# Reading edits to a minibinder for a PoNi domain

The target is a PoNi C-terminal domain-containing protein.

Target sequence: MRDTLKPKEYFDQYIQKTSEGIQKFENGLSEGKYQADKILFIKDYILQKKIGIIIAKYSKGDPLNDIKQEFDSTVELFCEAWDDSVYDSNIIYASLAYLLGLEADKLKSIKDKLQNADNYDSLLEFILTGNKDNFDASKISFPKPYKNLVKSIEAEDREPFLKYLKGWYKGSKGSAWYGTHELENKYCYNGYWSFESAAVAKRLGLNDSDLQNEQYYPYDLVHFN

Starting binder sequence: GDYEFDLRVKVYFLDPDSELGDELVDLIKEIHFLIDDLEDLQSEELYQQIEEVAKEILELIEEINEERVRKGKEPLPVTYVIKILSPN

Folding the sequences together gives this model.
Amino acid sequence: MRDTLKPKEYFDQYIQKTSEGIQKFENGLSEGKYQADKILFIKDYILQKKIGIIIAKYSKGDPLNDIKQEFDSTVELFCEAWDDSVYDSNIIYASLAYLLGLEADKLKSIKDKLQNADNYDSLLEFILTGNKDNFDASKISFPKPYKNLVKSIEAEDREPFLKYLKGWYKGSKGSAWYGTHELENKYCYNGYWSFESAAVAKRLGLNDSDLQNEQYYPYDLVHFN
Amino acid sequence: GDYEFDLRVKVYFLDPDSELGDELVDLIKEIHFLIDDLEDLQSEELYQQIEEVAKEILELIEEINEERVRKGKEPLPVTYVIKILSPN
């Protein structure tokens, strides 16, 4: 188990319920049930739920090679149907893709889906490519929430990184997933993980030996080969 | 039944000590509670409740930013996705 807030049985139920919902919509797609203008919307919904299952499997303690294989299978659907209007979701997907060791051609496909001349973001670029030479904090879509993470990249410095991580959950109060672990007998919580912190720590090669038991730090992903 | 509701909301830099921020967290927990029930029960009544709570969430976000503007502060950035699937 990697999660400390819910038992394995909780995540088993989360995965079962979410998988049943995905199957319902996949069956509807194959049966031609939906109007043409709703198909990408439904595929994006399916993809968001698949990412929720991947996060729940991480929280449950599943082997990372199995999680990698499952995440890798989502890349085609991501390039087809991902809706990028919620920035944090883009950061999470990009961070997972890097941390799970996806091949360079898949990281490029993800980058090309998320970025173009009119939609460039330097934090996403750094996570997906590791190229610090072009890092420009003024080209980040939402710089304030990531301020200390950005400082850690600019200075290659552990101290602002630790400030970001320490404040991560409290700083996420405006997110729809915040506090979902408190709901009794409901299956909307899949785990609290700062995947972007892990991605940055790995890209920079920061010393994280003291973070193995840090509540929101996905240590196993940073050390996955 | 094909009633489904997907709400992804982020209010950036929400003050963790604000009373309106606490109220927002409570509404978001409530809508998650209802969405989980909708997945099992597939009720028109639950769907209507979820739509009403989603409206309250958006109104509260507007109130948070109106209060900030009255105090001479910039409104907080907000992003959201609302995906509603119904039989109609």
């Amino acid at each position: 188990m990697r999660d400390t807030l819910k038992p394995k049985e909780y995540f088993d139920q989360y995965i079962q319920k979410t998988s049943e919902g995905i199957q319902k919509f996949e069956n509807g797609l194959s049966e031609g049930k939906y109007q043409a203008d709703k198909i990408l919307f439904i595929k994006d919904y399916i993809l968001q739920k698949k990412i929720g299952i991947i996060i729940a499997k991480y929280s449950k303690g599943d082997p990372l090679n199995d999680i990698k294989q499952e995440f890798d299978s989502t890349v085609e659907l991501f390039c087809e149907a991902w809706d990028d209007s919620v920035y944090d979701s883009n950061i999470i997907y990009a961070s997972l893709a890097y941390l799970l060791g996806l091949e360079a051609d898949k990281l490029k496909s993800i980058k090309d889906k998320l970025q173009n001349a009119d939609n460039y973001d330097s934090l996403l670029e750094f996570i997906l490519t590791g190229n610090k030479d072009n890092f420009d904090a003024s080209k980040i879509s939402f710089p304030k929430p990531y301020k200390n993470l950005v400082k850690s990249i600019e200075a290659e410095d552990r101290e602002p990184f630790l400030k970001y991580l320490k404040g991560w959950y409290k700083g996420s109060k405006g997110s729809a997933w915040y506090g979902t672990h408190e709901l009794e007998n409901k299956y909307c919580y899949n785990g609290y993980w700062s995947f972007e912190s892990a991605a940055v720590a790995k890209r920079l090669g920061l010393n994280d030996s003291d973070l193995q038991n840090e509540q929101y730090y996905p240590y196993d992903l940073v050390h996955f080969n | 039944g094909d009633y489904e509701f997907d709400l992804r909301v982020k209010v950036y830099f929400l003050d963790p000590d604000s009373e309106l921020g606490d109220e927002l967290v409570d509404l978001i927990k409530e809508i998650h509670f209802l969405i989980d029930d909708l997945e099992d029960l597939q009720s028109e009544e639950l769907y209507q409740q979820i739509e009403e709570v989603a409206k309250e969430i958006l109104e509260l976000i507007e109130e948070i930013n109106e209060e900030r503007v009255r105090k001479g502060k910039e409104p907080l950035p907000v992003t959201y996705v609302i995906k509603i699937l119904s039989p109609n």

All structures and changes in binding described here are computed predictions, and none has been checked by experiment.

## Asp40Arg

What happens if Asp40Arg reverses a charge on the binder's first helix? The design is predicted to bind far more weakly than the starting binder, which remains the reference. Asp40 forms a salt bridge with target Lys17. Arginine plausibly repels that lysine, but this variant cannot be placed reliably on the target, so its contacts are unknown.

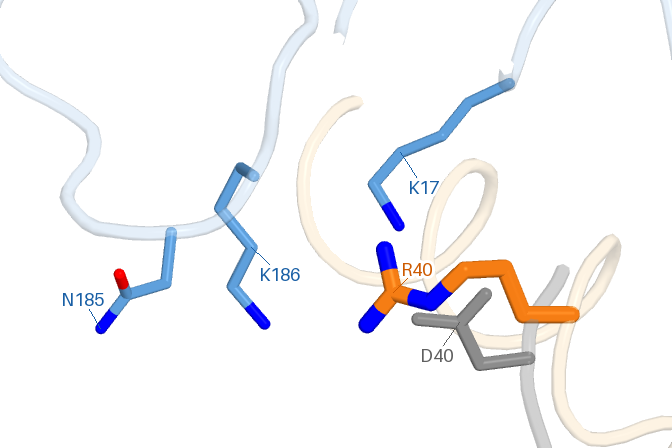
Asp40Arg is shown with the old side chain in gray, the new one in orange, and target Lys17, Asn185 and Lys186 in blue. Dashes in these pictures mark polar contacts in a single prediction; only those that persist from model to model count as bonds in the text.

## Asp36Asn

What if Asp36Asn simply removes a charge, one turn earlier? The predicted effect is negative. Asp36 pairs with target Lys17 and Lys186, and a neutral amide cannot form those salt bridges. Losing them without compensation may be the cause, though the variant's position is too uncertain to tell.

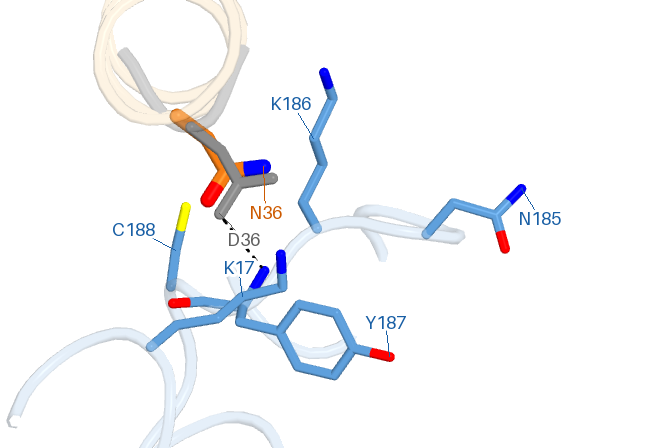
Asp36Asn is shown with target Lys17, Lys186 and Tyr187.

## Glu4Ala

How does the binder's first strand respond to Glu4Ala? This design is predicted to bind far more tightly and becomes the reference. Alanine gives up a salt bridge to target Lys24 and a hydrogen bond to Tyr45, yet still rests against the target's Phe25 and Tyr45. Binder Glu39 now hydrogen-bonds to that tyrosine, and binder Asp36 gains a backbone hydrogen bond to target Lys17. A small nonpolar group probably suits this aromatic patch better than a carboxylate.

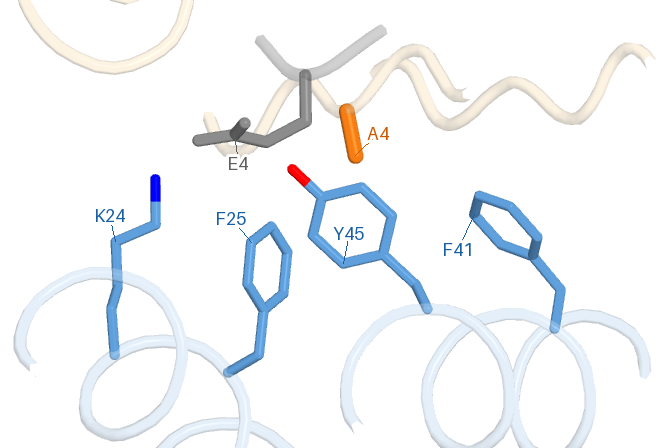
Glu4Ala is shown with target Lys24, Phe25, Phe41 and Tyr45.

## Leu14His

Does Leu14His, in a binder loop, make a difference? Predicted binding is about the same. Leucine lies against target Lys173 and Gly174, whereas histidine meets Lys144. Binder Phe13 and Pro16 lose contacts while Tyr12 gains others, so the changes may cancel.

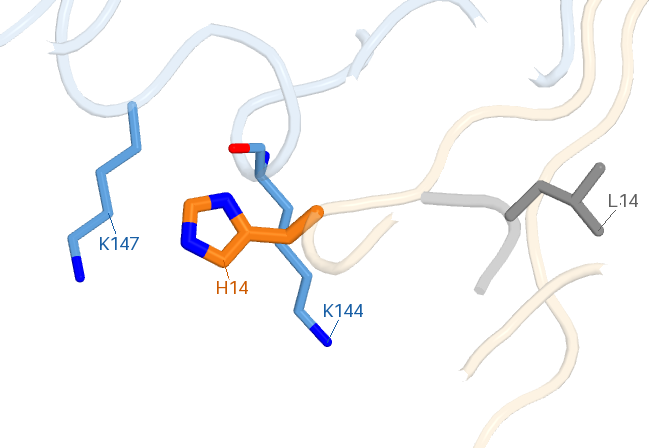
Leu14His is shown near target Lys144 and Lys147, with the old binder laid onto the new pose.

## Asp36Phe

What does a ring on the first helix do in Asp36Phe? The predicted effect is neutral. The salt bridges to target Lys17 disappear, but phenylalanine lies against the target's Lys17, Lys186, Tyr187 and Cys188. This packing may repay the lost charge as asparagine could not, although those edits are compared with different references.

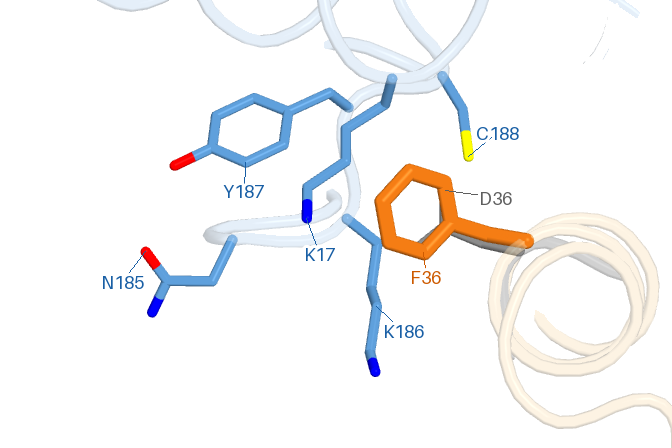
Asp36Phe is shown with target Lys17, Lys186, Tyr187 and Cys188.

## Lys83Met

How does Lys83Met fare on the binder's second strand? It is level with the reference by the score. Lysine forms salt bridges with target Asp44 and Asp83 and touches Phe41. Methionine sits against the target's Phe41 and Asp44 without any charge, suggesting that those bridges are dispensable.

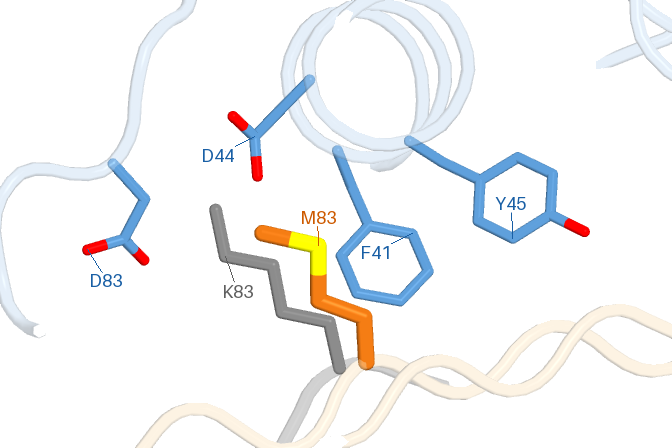
Lys83Met is shown with target Phe41, Asp44 and Asp83.

## Lys10Leu

And what about Lys10Leu, on the first strand? It is predicted to be harmless. A salt bridge to target Asp88 and a hydrogen bond to Ser175 give way to glancing contact with the target's Gly174 and Ser175. Polar contacts compete with water, which may explain their small net worth here.

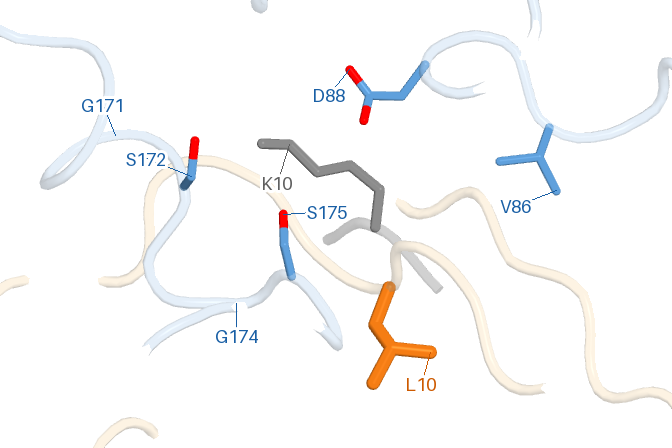
Lys10Leu is shown with target Asp88, Gly174 and Ser175.

## Lys83Gln

What does a polar, uncharged side chain offer in Lys83Gln? Predicted binding hardly moves. Glutamine stays against target Phe41 and replaces the salt bridges with a hydrogen bond to target Asp83. Lysine, methionine and glutamine all reach that ring, which may matter more than their charge.

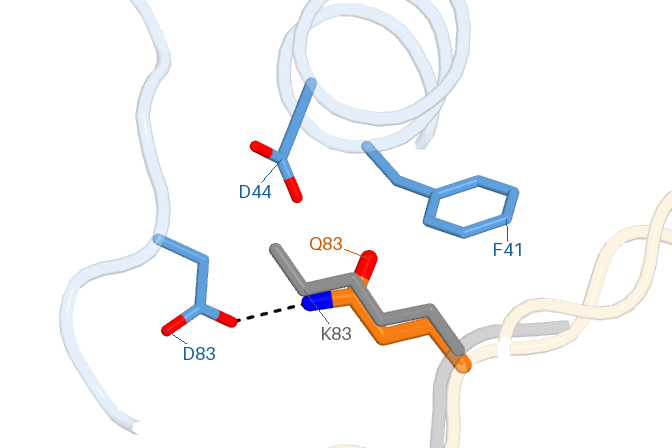
Lys83Gln is shown with target Phe41, Asp44 and Asp83.

## Phe33Glu

What follows when Phe33Glu trades a ring for an acid on the first helix? The design ranks alongside the reference. Glutamate keeps the contact with target Lys186 and adds Leu183, but forms no salt bridge, while binder Lys83 loses its bridge to target Asp44. The ring appears unnecessary.

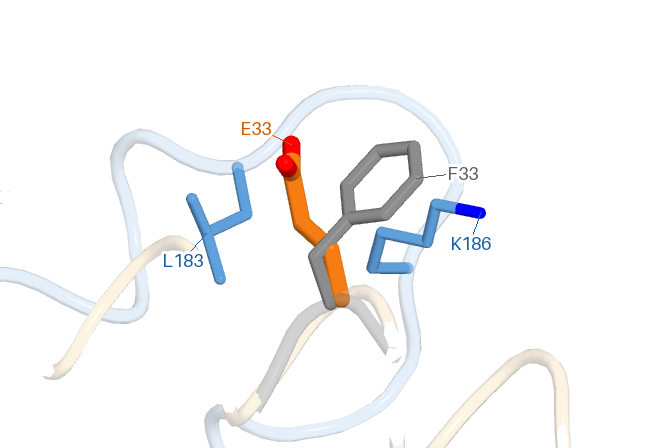
Phe33Glu is shown with target Leu183 and Lys186.

## Asp6His

How does Asp6His affect the first strand? The predicted effect is again neutral. Asp6 touches target Tyr45 and sits near the like-charged Asp44. Histidine removes that opposition and meets the target's Tyr45 and Gln48. Binder Arg8 gains hydrogen bonds, but binder Lys83 loses its bridge to target Asp44, perhaps offsetting the benefit.

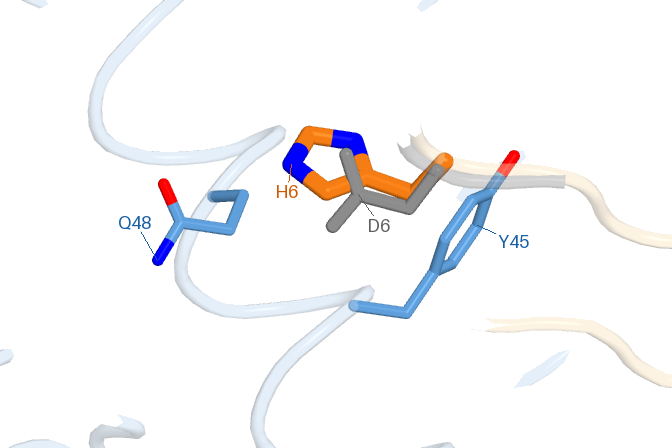
Asp6His is shown with target Tyr45 and Gln48.

## Val9Thr

Does the hydroxyl introduced by Val9Thr matter on this strand? The edit is predicted to be harmless. Both residues hydrogen-bond to target Ala176, backbone to backbone. Threonine shares valine's branched, strand-friendly shape, which probably preserves that pairing, even though binder Pro16 and Glu39 lose contacts.

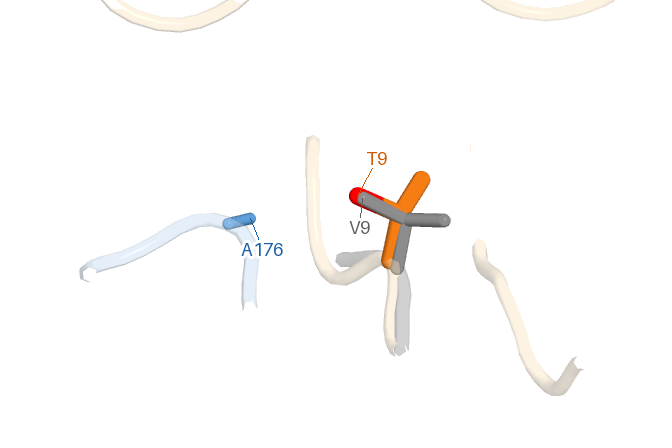
Val9Thr is shown with target Ala176.

## Asp40Gln

What happens when Asp40Gln neutralizes binder position 40? The design is about equal by the score. Glutamine loses the salt bridge but still touches target Lys17. Although the reference has since changed, this suggests that arginine's penalty comes from its positive charge or bulk more than from the missing bridge.

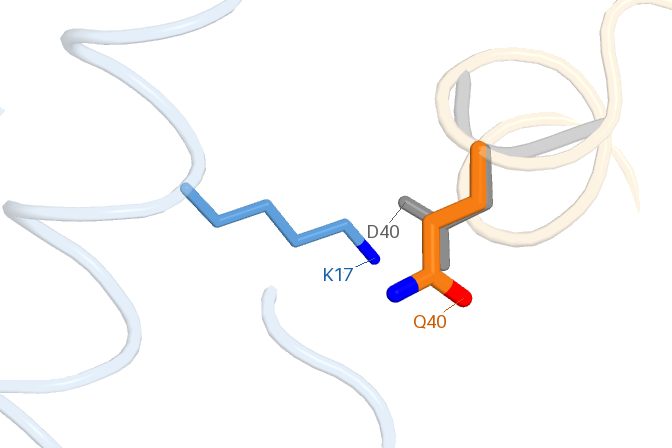
Asp40Gln is shown with target Lys17.

## Ile28Phe

What comes of enlarging a first-helix side chain with Ile28Phe? The edit is predicted to be helpful, and Glu4Ala/Ile28Phe becomes the reference. Isoleucine touches target Ala176, while phenylalanine covers Ser175 too. Binder Asp2 and Ala4 gain contacts with target Phe25 and Phe41, respectively, though binder Lys83 loses its bridge to target Asp44. The broader ring probably fits this target loop more fully.

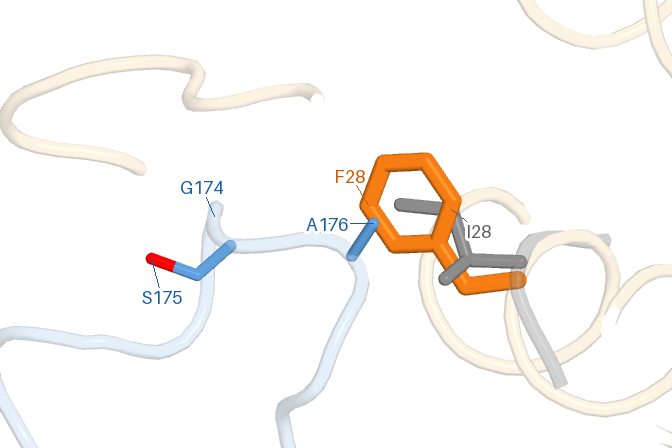
Ile28Phe is shown with target Gly174, Ser175 and Ala176.

## Lys29Gln

How does the neighboring edit, Lys29Gln, compare? Predicted binding is essentially unchanged. Lysine pairs with target Glu182 and touches Gly179, whereas glutamine hydrogen-bonds to the target's Gly179 backbone and leans on Leu183. One polar contact may substitute for another, and losing bonds to target Asp88 elsewhere carries no evident net cost.

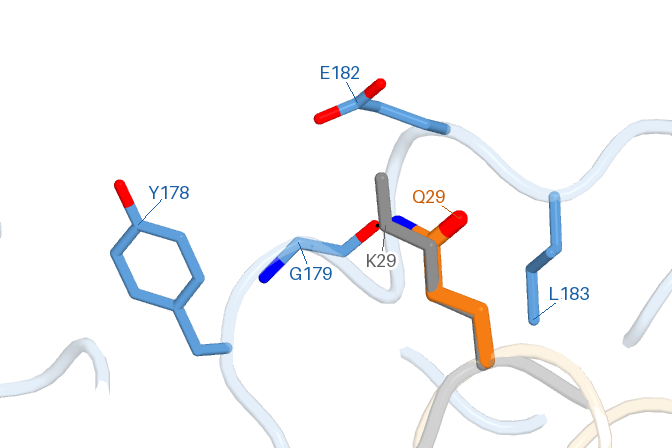
Lys29Gln is shown with target Gly179, Glu182 and Leu183.

## Val9Asp

What if Val9Asp puts a charge on the first strand? The design is far inferior by the score. Valine makes the backbone hydrogen bond to target Ala176, and with aspartate no dependable model of the complex emerges. Unlike valine and threonine, aspartate is charged and poorly suited to strands, so it may disturb this pairing or the binder's fold.

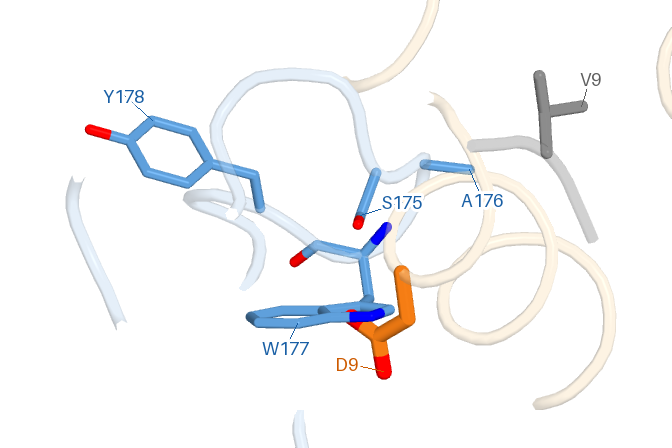
Val9Asp is laid onto the earlier design's pose, beside target Ser175, Ala176, Trp177 and Tyr178.

## Ile84Gly

What does removing a second-strand side chain with Ile84Gly do? The design is predicted to bind more tightly and becomes the reference. Both residues only graze target Phe41, so local contacts do not explain the result. Binder Asp6, Val11 and Tyr12 gain packing with target Phe41, Gly174 and Tyr146, respectively, while bonds to the target's Asp88 side chain are lost. The binder may settle differently.

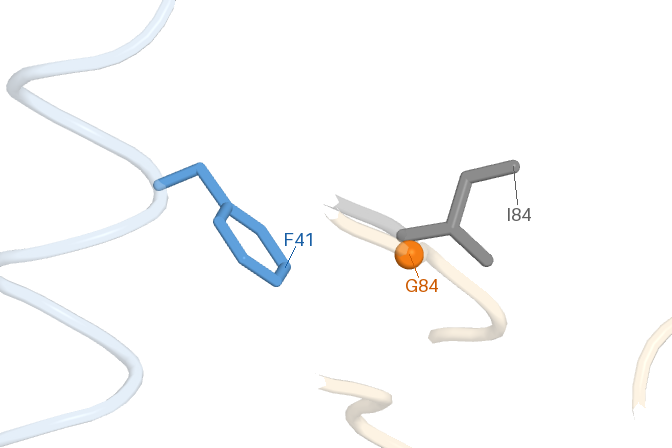
Ile84Gly is shown with target Phe41.

## The resulting binder

The best design overall is Glu4Ala/Ile28Phe/Ile84Gly, which is predicted to bind far more tightly than the start.

Its sequence: GDYAFDLRVKVYFLDPDSELGDELVDLFKEIHFLIDDLEDLQSEELYQQIEEVAKEILELIEEINEERVRKGKEPLPVTYVIKGLSPN

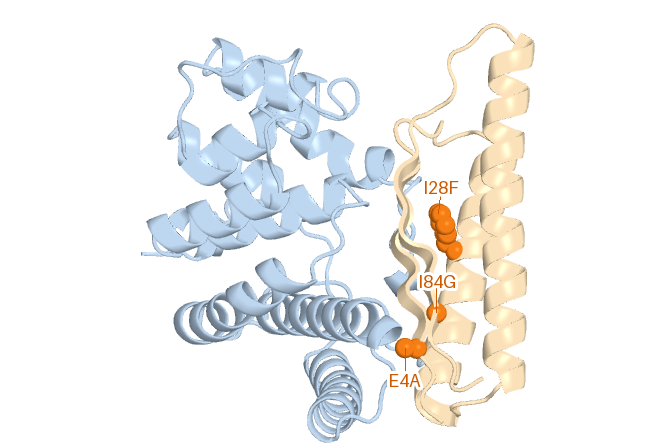
The whole final complex shows the target in pale blue, the binder in pale orange, and the side chains that differ from the start as orange spheres.

## What does this target want from a binder?

The predictions favor a strand whose backbone, at binder positions 9 and 11, pairs with target Ala176 and Gly174. Position 9 suits an uncharged, branched residue such as valine or threonine. They also favor an aromatic ring at binder position 28 over target Ser175 and Ala176, and a small nonpolar residue at position 4 against target Phe25, Phe41 and Tyr45. Glycine is preferred to isoleucine at binder position 84, probably for an indirect reason.

In the modelled complex, binder Tyr12 and Phe13 cover the target loop around Pro145, His32 meets target Thr180 and Cys188, and Leu85 joins target Phe25 and Phe41. No edit tests these positions.

Individual salt bridges seem to matter less, since binder positions 10, 29, 40 and 83 each accept an uncharged replacement. Near target Lys17 and Lys186, the predictions favor aspartate or phenylalanine at binder position 36, and aspartate or glutamine at 40. They argue against giving the binder arginine at 40, asparagine at 36, aspartate at 9 or glutamate at 4.